Side-chain substitutions in an antibody Fv directed at a VOC domain-containing protein

The starting design was an antibody Fv that sat across two helices and the adjoining loops of a VOC domain-containing protein. All structures and binding effects described here came from computation rather than measurement.

Target: MGNPILKQIGTVFIPVSDIDKAKDWYCDIFGFNGDGEILFGHLYVIQLEGTGIVLDSKIYSPEKTFQTPAFHFNTNNIEEAYQYMQSKGVKLLTGIENNHYFNFEDLDGNRLMVCKC

Starting design: VH: EVKLVESGGGLVKPGGSLKLSCAASGFKVKRHMVSWIRQTPEKRLEWVATIVGYRDNTYYPDSVKGRFTISKDNARNTLYLQMSSLRSGDTALYYCTRFDLVKPEETVWGQGTTVTVSS VL: DVLMTQTPLSLPVSLGDQASISCRSSQSLVDINGITNLEWYLQKPGQSPKLLIYKVSNRLSGVPDRFSGSGSGTDFTLKISRVEAEDLGVYYCFQLRVNLNTFGSGTKLEIK

Modelled complex:
């Protein structure tokens, strides 16, 4: 019997406390299209190159936010990305590490990462 | 088309209060770092307040902390500066500004509104 | 808080002269990432300040190449290689951060 699971990652789920506020924030910070519908009252799908993000308010609790980054966003210029996040009032958890990445928090305290990879 | 227009300046007595407004057009105040800068009669430029981010993080120098409050109304796209316990040293031309750490060419200054604190 | 001091406060020149303006801060302006957001502004009479130089040495588009910025840490310099009439006014250095912003004391560039 061959493996029926594809060798790919579909989407990354992010637990959020308020789906409308999270949608507005993620679309503002990362420049995503904000025109999509909130599905079933608790899901917002963000299509990306290669994969996607699902904001999900039903998997949220204070204990279920990312305590360590599970994935990263990409940039071609880590210094500009850091300053951009500062100019957006994003909570920055680190400086730029190894000229390579930094960690930040979303509105709900999910610990996330931007990386020059 | 990116524009900042200050209003609400005037003459006020020491100890008094005054609220300044800054109407923004061509961009959304909720999406930017926006500030108040003042210029004294001696031509010194002094930072007064900054508001930034979805959660309205605010910052002030010690000289105005506790007396001035910056706020914004995202629906009206307007920035405010509430001033209280005013002193003669607060006499200045008050500018509304938008600074940009990544694209400094997008920095914008208003024309300013004058506040005079005098008995 | 950071204090920013400019010297000289007044700089009389003849047109065509080289001009040099110093800005000194009470603390290093280098941030956690090694970035220095030190800017230079020119304010002409009746106008709001206009940005000339950002991140110590980068000229804004449209600023003539006779303007140059240099320095590091606590000591910074703006140089004008050949002063023209349009360069006259008050120059300010400025530290830009989200939570702390400081202007220098100002230097008036004026005709002898």
């Amino acid at each position: 019997m061959g493996n029926p699971i594809l060798k790919q990652i579909g989407t990354v789920f992010i637990p959020v406390s308020d789906i409308d506020k999270a949608k507005d924030w993620y679309c503002d910070i990362f420049g995503f299209n904000g025109d999509g519908e909130i599905l079933f009252g608790h899901l917002y799908v963000i299509q990306l190159e290669g994969t996607g993000i699902v904001l999900d308010s039903k998997i949220y609790s204070p204990e279920k936010t990312f305590q360590t980054p599970a994935f990263h966003f990409n940039t071609n210029n880590i210094e500009e990305a850091y300053q951009y996040m500062q100019s957006k009032g994003v909570k920055l958890l680190t400086g730029i590490e190894n000229n390579h990445y930094f960690n930040f928090e979303d509105l709900d305290g999910n610990r996330l990462m931007v990386c020059k990879c | 088309e990116v524009k900042l227009v200050e209003s609400g300046g005037g003459l006020v007595k020491p100890g008094g209060s005054l609220k300044l407004s800054c109407a923004a057009s061509g961009f959304k105040v909720k999406r930017h770092m926006v500030s108040w800068i003042r210029q004294t009669p001696e031509k010194r430029l002094e930072w007064v307040a900054t508001i930034v981010g979805y959660r309205d993080n605010t910052y002030y120098p010690d000289s105005v902390k506790g007396r001035f409050t910056i706020s914004k109304d995202n629906a009206r796209n307007t920035l405010y500066l509430q001033m209280s316990s005013l002193r003669s040293g607060d006499t200045a031309l008050y500018y509304c500004t938008r600074f940009d750490l990544v694209k400094p060419e997008e920095t914008v200054w208003g024309q300013g509104t004058t506040v005079t604190v005098s008995s | 808080d950071v204090l920013m001091t400019q010297t000289p406060l007044s700089l009389p020149v003849s047109l065509g002269d080289q001009a040099s303006i110093s800005c000194r801060s009470s603390q290093s302006l280098v941030d956690i990432n090694g970035i220095t957001n030190l800017e230079w502004y020119l304010q002409k009479p009746g106008q709001s300040p206009k940005l000339l130089i950002y991140k110590v040495s980068n000229r804004l588009s449209g600023v003539p190449d006779r303007f140059s910025g240099s320095g590091s840490g606590t000591d910074f310099t703006l140089k004008i290689s050949r002063v023209e009439a349009e360069d006259l006014g008050v120059y300010y250095c400025f530290q830009l951060r989200v939570n702390l912003n400081t202007f220098g004391s100002g230097t008036k560039l004026e005709i002898k």

Numbering is sequential along each chain. Antibody residues are marked VH or VL, and unmarked residues belong to the target.

At the first helix, VH K30 and VH R31 formed salt bridges with D24 and D28, respectively, while VH Y54 lay against D24, W25 and nearby L107. VH L101 and VH V102 rested on the second helix, where VL N37 and VL K55 hydrogen-bonded to Q83. Each candidate derived from the best design so far, called the parent.

1. The first candidate combined VH R31->H, VH Y54->R, VH E105->D and VL I32->E. The first two sites faced the first helix, VH E105 had no stable contact, and VL I32 touched G95. The candidate ranked lower. VH R54 paired with D24 but left L107, the VH K30 salt bridge disappeared, and VL E32 hydrogen-bonded to Y82. Aromatic packing may have been sacrificed merely to exchange one salt bridge for another.

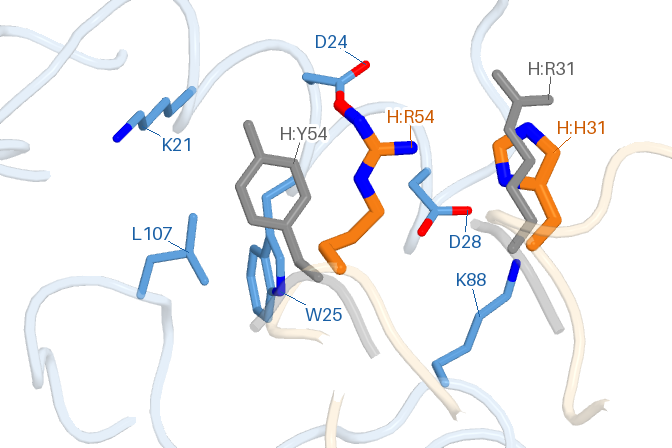
VH Y54->R and VH R31->H near D24, W25, D28 and L107, with old side chains gray, new ones orange and target residues blue. Only one of the repeated predictions is pictured each time, with dashes for its possible hydrogen bonds; the text counts only contacts that most of the models share.

2. VH R31->H, at the D28 salt bridge, was paired with VH D100->H, at a site lacking stable contact. Computed binding went up, and both were carried forward. VH H31 hydrogen-bonded to D28 and kept the backbone bond to K88, while VH L101 gained packing against Q83. VH H100 found no lasting partner, although removing a negative charge near an acidic surface may have helped.

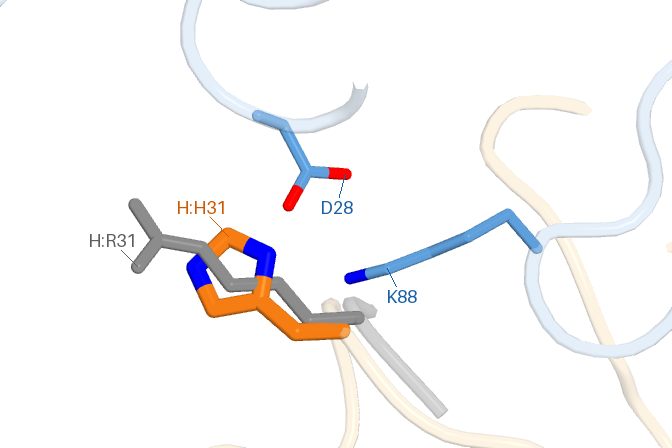
VH R31->H beside D28 and K88.

3. VH V52->Y, VH Y54->W, VH R55->K and VH N57->S altered CDR-H2, which had touched the first helix, S87 to G89, and L107. The candidate greatly underperformed in silico and could not be placed reliably. The larger rings may have crowded a closely fitted loop.

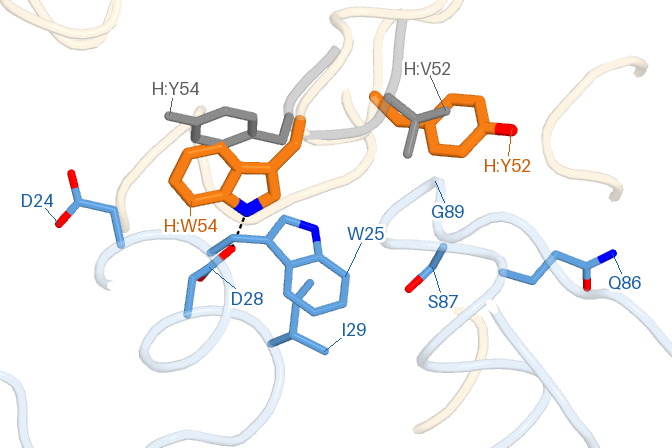
VH Y54->W and VH V52->Y near W25, D28, S87 and G89.

4. Next came VH H31->W, VH H32->V, VH G53->E and VH N57->Y. VH H31 had hydrogen-bonded to D28 and VH N57 to the G89 backbone, while the other two skimmed S87 to G89. Predicted binding was sharply reduced. No dependable arrangement emerged, leaving the cause unresolved.

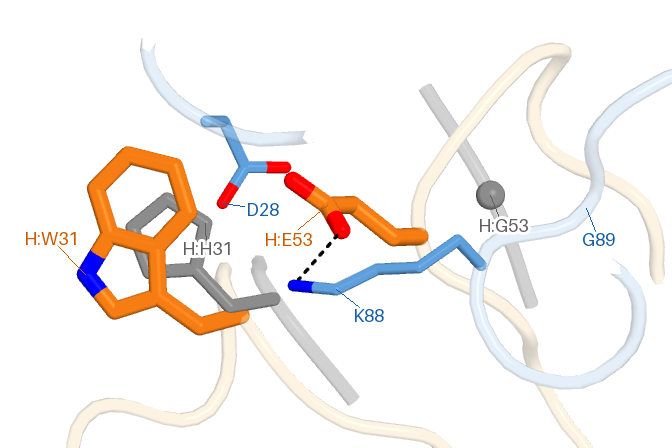
VH H31->W and VH G53->E near D28, K88 and G89.

5. VL I32->E and VL I35->L changed residues touching G95 and the E79/Q83 pair, respectively, while VH V34->M and VL N101->Q changed sites without stable contacts. This candidate outperformed the parent in silico and replaced it. VL L35 kept the same partners, and VL E32 only grazed Y82 and Q86. Elsewhere, VH H100 settled against Y84 and S87, and VH Y54 hydrogen-bonded to D24, although VH H31 lost its bond to D28. The benefit may therefore have been indirect.

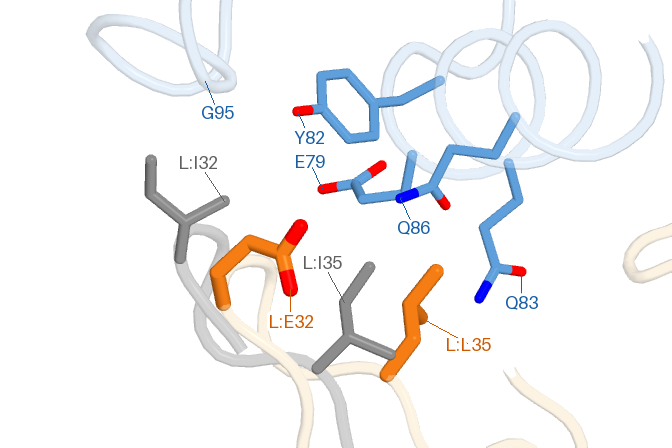
VL I35->L and VL I32->E near E79, Y82, Q83 and G95.

6. VH K103->N replaced a lysine that just reached Y84. Predicted binding was essentially unchanged, so the parent was retained. Asparagine was equally peripheral, suggesting that this charge mattered little.

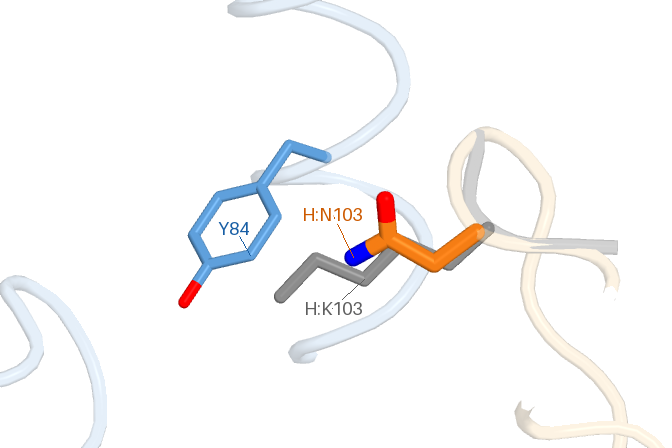
VH K103->N beside Y84.

7. VH L101->F accompanied the reversion VL L35->I, beside E79 and Q83. VH L101 had contacted Q83 and Q86, with a backbone hydrogen bond to S87. The pair ranked far lower. Phenylalanine still met the helix, but that bond and the VH H100 packing were lost. Since VL I35 kept its partners, ring bulk seemed the likelier cause.

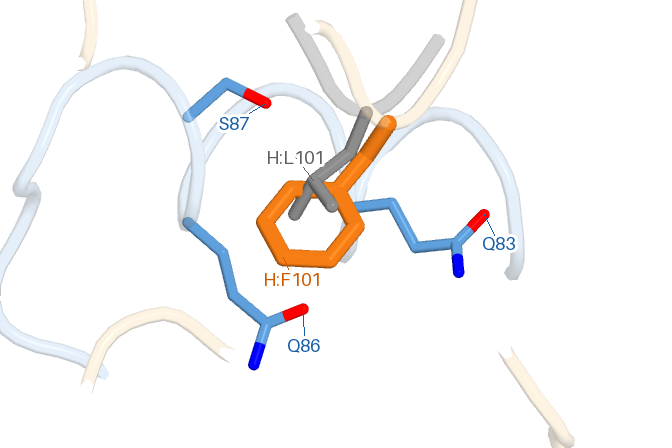
VH L101->F beside Q83, Q86 and S87.

8. VH M33->Y changed a residue in light contact with S87 and was computed to be strongly unfavorable. Tyrosine pressed against S87, while VH H100 lost Y84 and S87, and VH N57 lost G89. The new ring probably displaced more useful contacts.

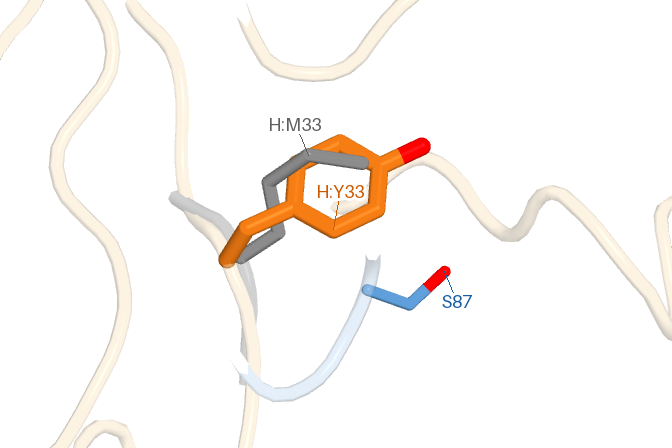
VH M33->Y beside S87.

9. VH H31->I and VH Y54->I, facing the first helix, were joined by VH V102->P and VL D31->E. The valine had touched E80, Q83 and Y84, and the aspartate had hydrogen-bonded to Q83. Computed binding fell steeply, with no trustworthy placement. Lost hydrogen bonds or proline's backbone constraint could have contributed.

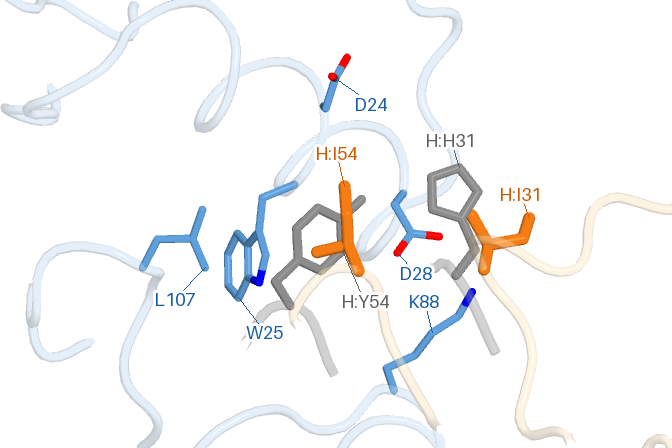
VH Y54->I and VH H31->I near D24, W25, D28 and L107.

10. VH H100->Q and VL L35->T replaced side chains lying against Y84/S87 and E79/Q83, respectively. The candidate ranked much lower. Glutamine held no stable contact, threonine only brushed Q83, and VH L101 lost its bond to S87. Both polar replacements apparently covered the helix less well.

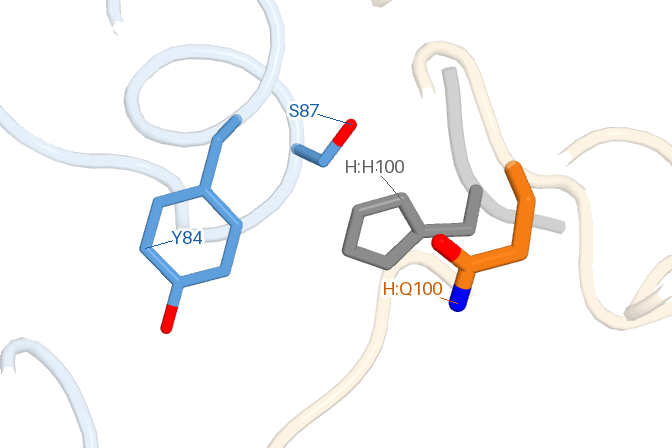
VH H100->Q beside Y84 and S87.

11. VH H100->F, again at Y84 and S87, came with VL V98->A, whose valine had touched Q86. Predicted binding was greatly reduced. Phenylalanine preserved the histidine's partners, but alanine no longer held Q86, and VH L101 left Q83. Either the shortened side chain or the larger, nonpolar ring could have been responsible.

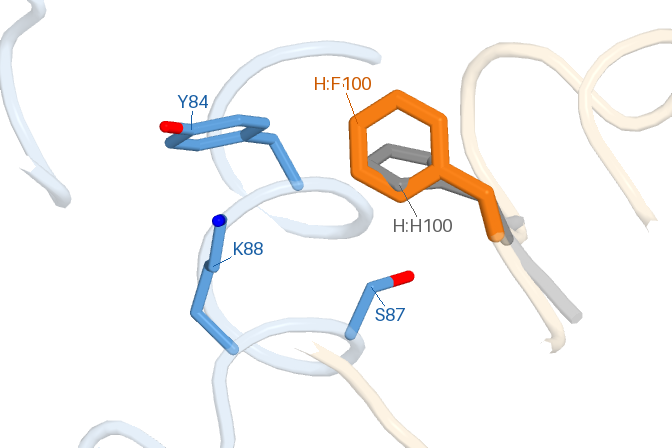
VH H100->F near Y84, S87 and K88.

12. VH H100->L and VH L101->W changed neighbors that together covered Q83, Y84, Q86 and S87. They were computed to be highly unfavorable. Leucine disengaged, and tryptophan met the helix without the backbone bond to S87, again suggesting a poor fit for a ring at VH position 101.

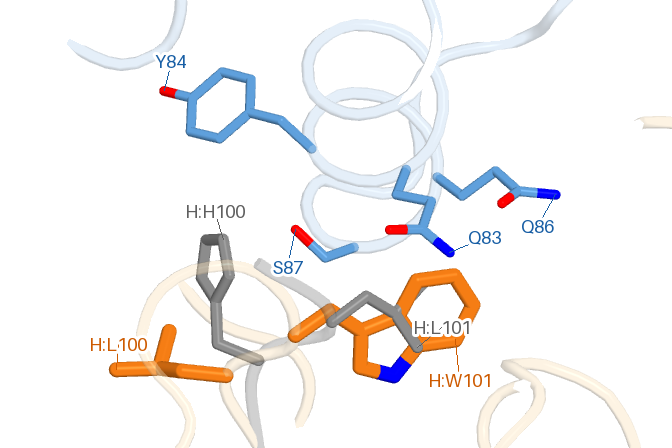
VH L101->W and VH H100->L near Q83, Y84, Q86 and S87.

13. VH G53->F, VH Y54->F, VH L101->K and VL N37->S were introduced together. The glycine had skirted K88 and G89, the tyrosine had hydrogen-bonded to D24, and the other two had engaged Q83. The candidate ranked far below the parent, and its position was uncertain. Crowding at the glycine site and loss of the tyrosine hydroxyl were among the possible causes.

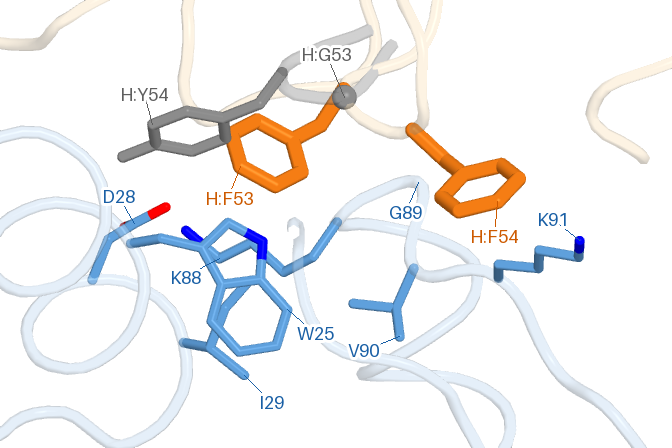
VH Y54->F and VH G53->F, overlaid on the parent's pose, near W25, D28, K88 and G89.

14. VL D31->E alone lengthened the acidic side chain that hydrogen-bonded to Q83. Computed binding went down sharply. Glutamate merely grazed Q83, VL N37 also lost its bond there, and CDR-L1 packing against I96 and E79 disappeared. With charge conserved, one extra methylene probably upset a precisely spaced network.

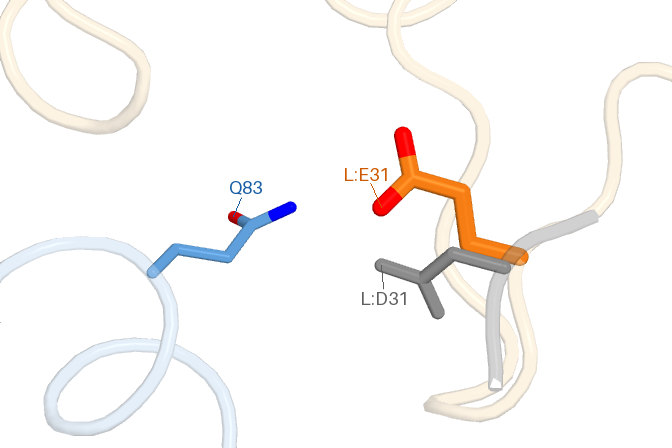
VL D31->E beside Q83.

15. VH L101->D and VL V98->Y replaced two aliphatic residues resting against Q86. The candidate underperformed heavily in silico and yielded no credible complex. Burying a carboxylate or accommodating tyrosine may have been costly.

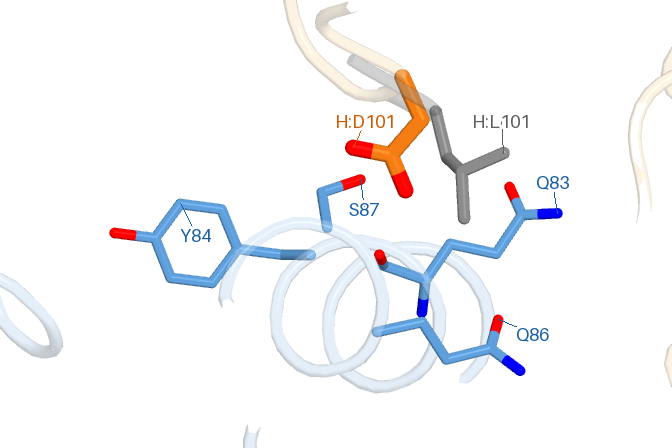
VH L101->D, overlaid on the parent's pose, near Q83, Q86 and S87.

16. VH T107->I changed a CDR-H3 residue without stable target contact. Predicted binding was improved, and the substitution was kept. Isoleucine also stayed off the target, while VH M33 gained packing against S87 and VH N57 lost its G89 bond. These contacts did not clearly explain the gain, which may have reflected altered support for the loop.

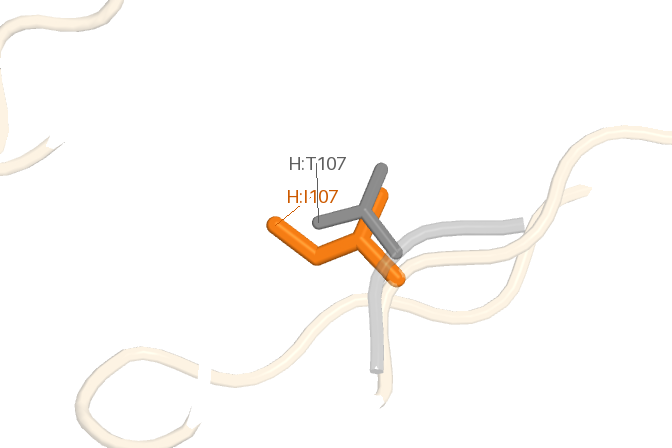
VH T107->I, with no target residue close enough to be drawn.

17. VH Y54->H, VH H100->F, VH V102->L and VL D31->H changed the tyrosine at D24, W25 and L107, two residues against Y84, and a hydrogen-bond partner of Q83. The candidate ranked far lower. VH H54 bonded to D28 but left L107, and VH F100 kept its partners. Q83 lost packing from VH position 102 and bonds from VL positions 31 and 37, plausibly a major cost.

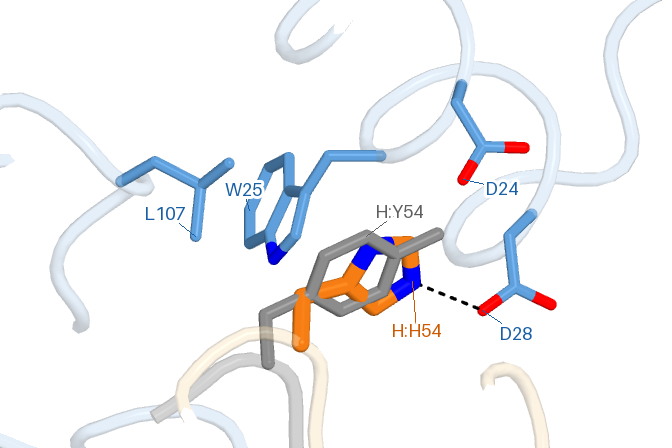
VH Y54->H near D24, W25, D28 and L107.

Candidate 16 was the best overall, ranking far above the start with a confidently predicted interface. It carried VH R31->H, VH V34->M, VH D100->H, VH T107->I, VL I32->E, VL I35->L and VL N101->Q.

Final design: VH: EVKLVESGGGLVKPGGSLKLSCAASGFKVKHHMMSWIRQTPEKRLEWVATIVGYRDNTYYPDSVKGRFTISKDNARNTLYLQMSSLRSGDTALYYCTRFHLVKPEEIVWGQGTTVTVSS VL: DVLMTQTPLSLPVSLGDQASISCRSSQSLVDENGLTNLEWYLQKPGQSPKLLIYKVSNRLSGVPDRFSGSGSGTDFTLKISRVEAEDLGVYYCFQLRVNLQTFGSGTKLEIK

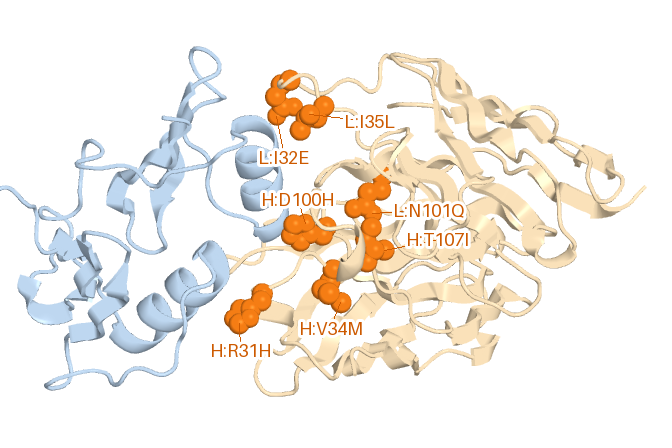
The final complex, with the target pale blue, the binder pale orange and side chains differing from the start as orange spheres.

The predictions favored a binder that surrounded Q83 with well-spaced hydrogen-bond partners: VL D31, VL N37 and VL K55. They favored modestly sized side chains along the same helix, with VH H100 and VH M33 beside S87 and aliphatic packing from VH L101, VH V102, VL L35 and VL V98. At the acidic first helix, the preferred design offered a positive charge from VH K30, a polar ring from VH H31, and both packing and hydrogen bonding from VH Y54, while VH V52 and VH R55 held the adjacent loops. Away from the target, isoleucine was preferred to threonine at VH position 107. The clearest things to avoid were glutamate at VL position 31 and tyrosine at VH position 33, each tested alone. Rings or charges at VH position 101 and added bulk in CDR-H2 were also disfavored, although that evidence came only from combined substitutions.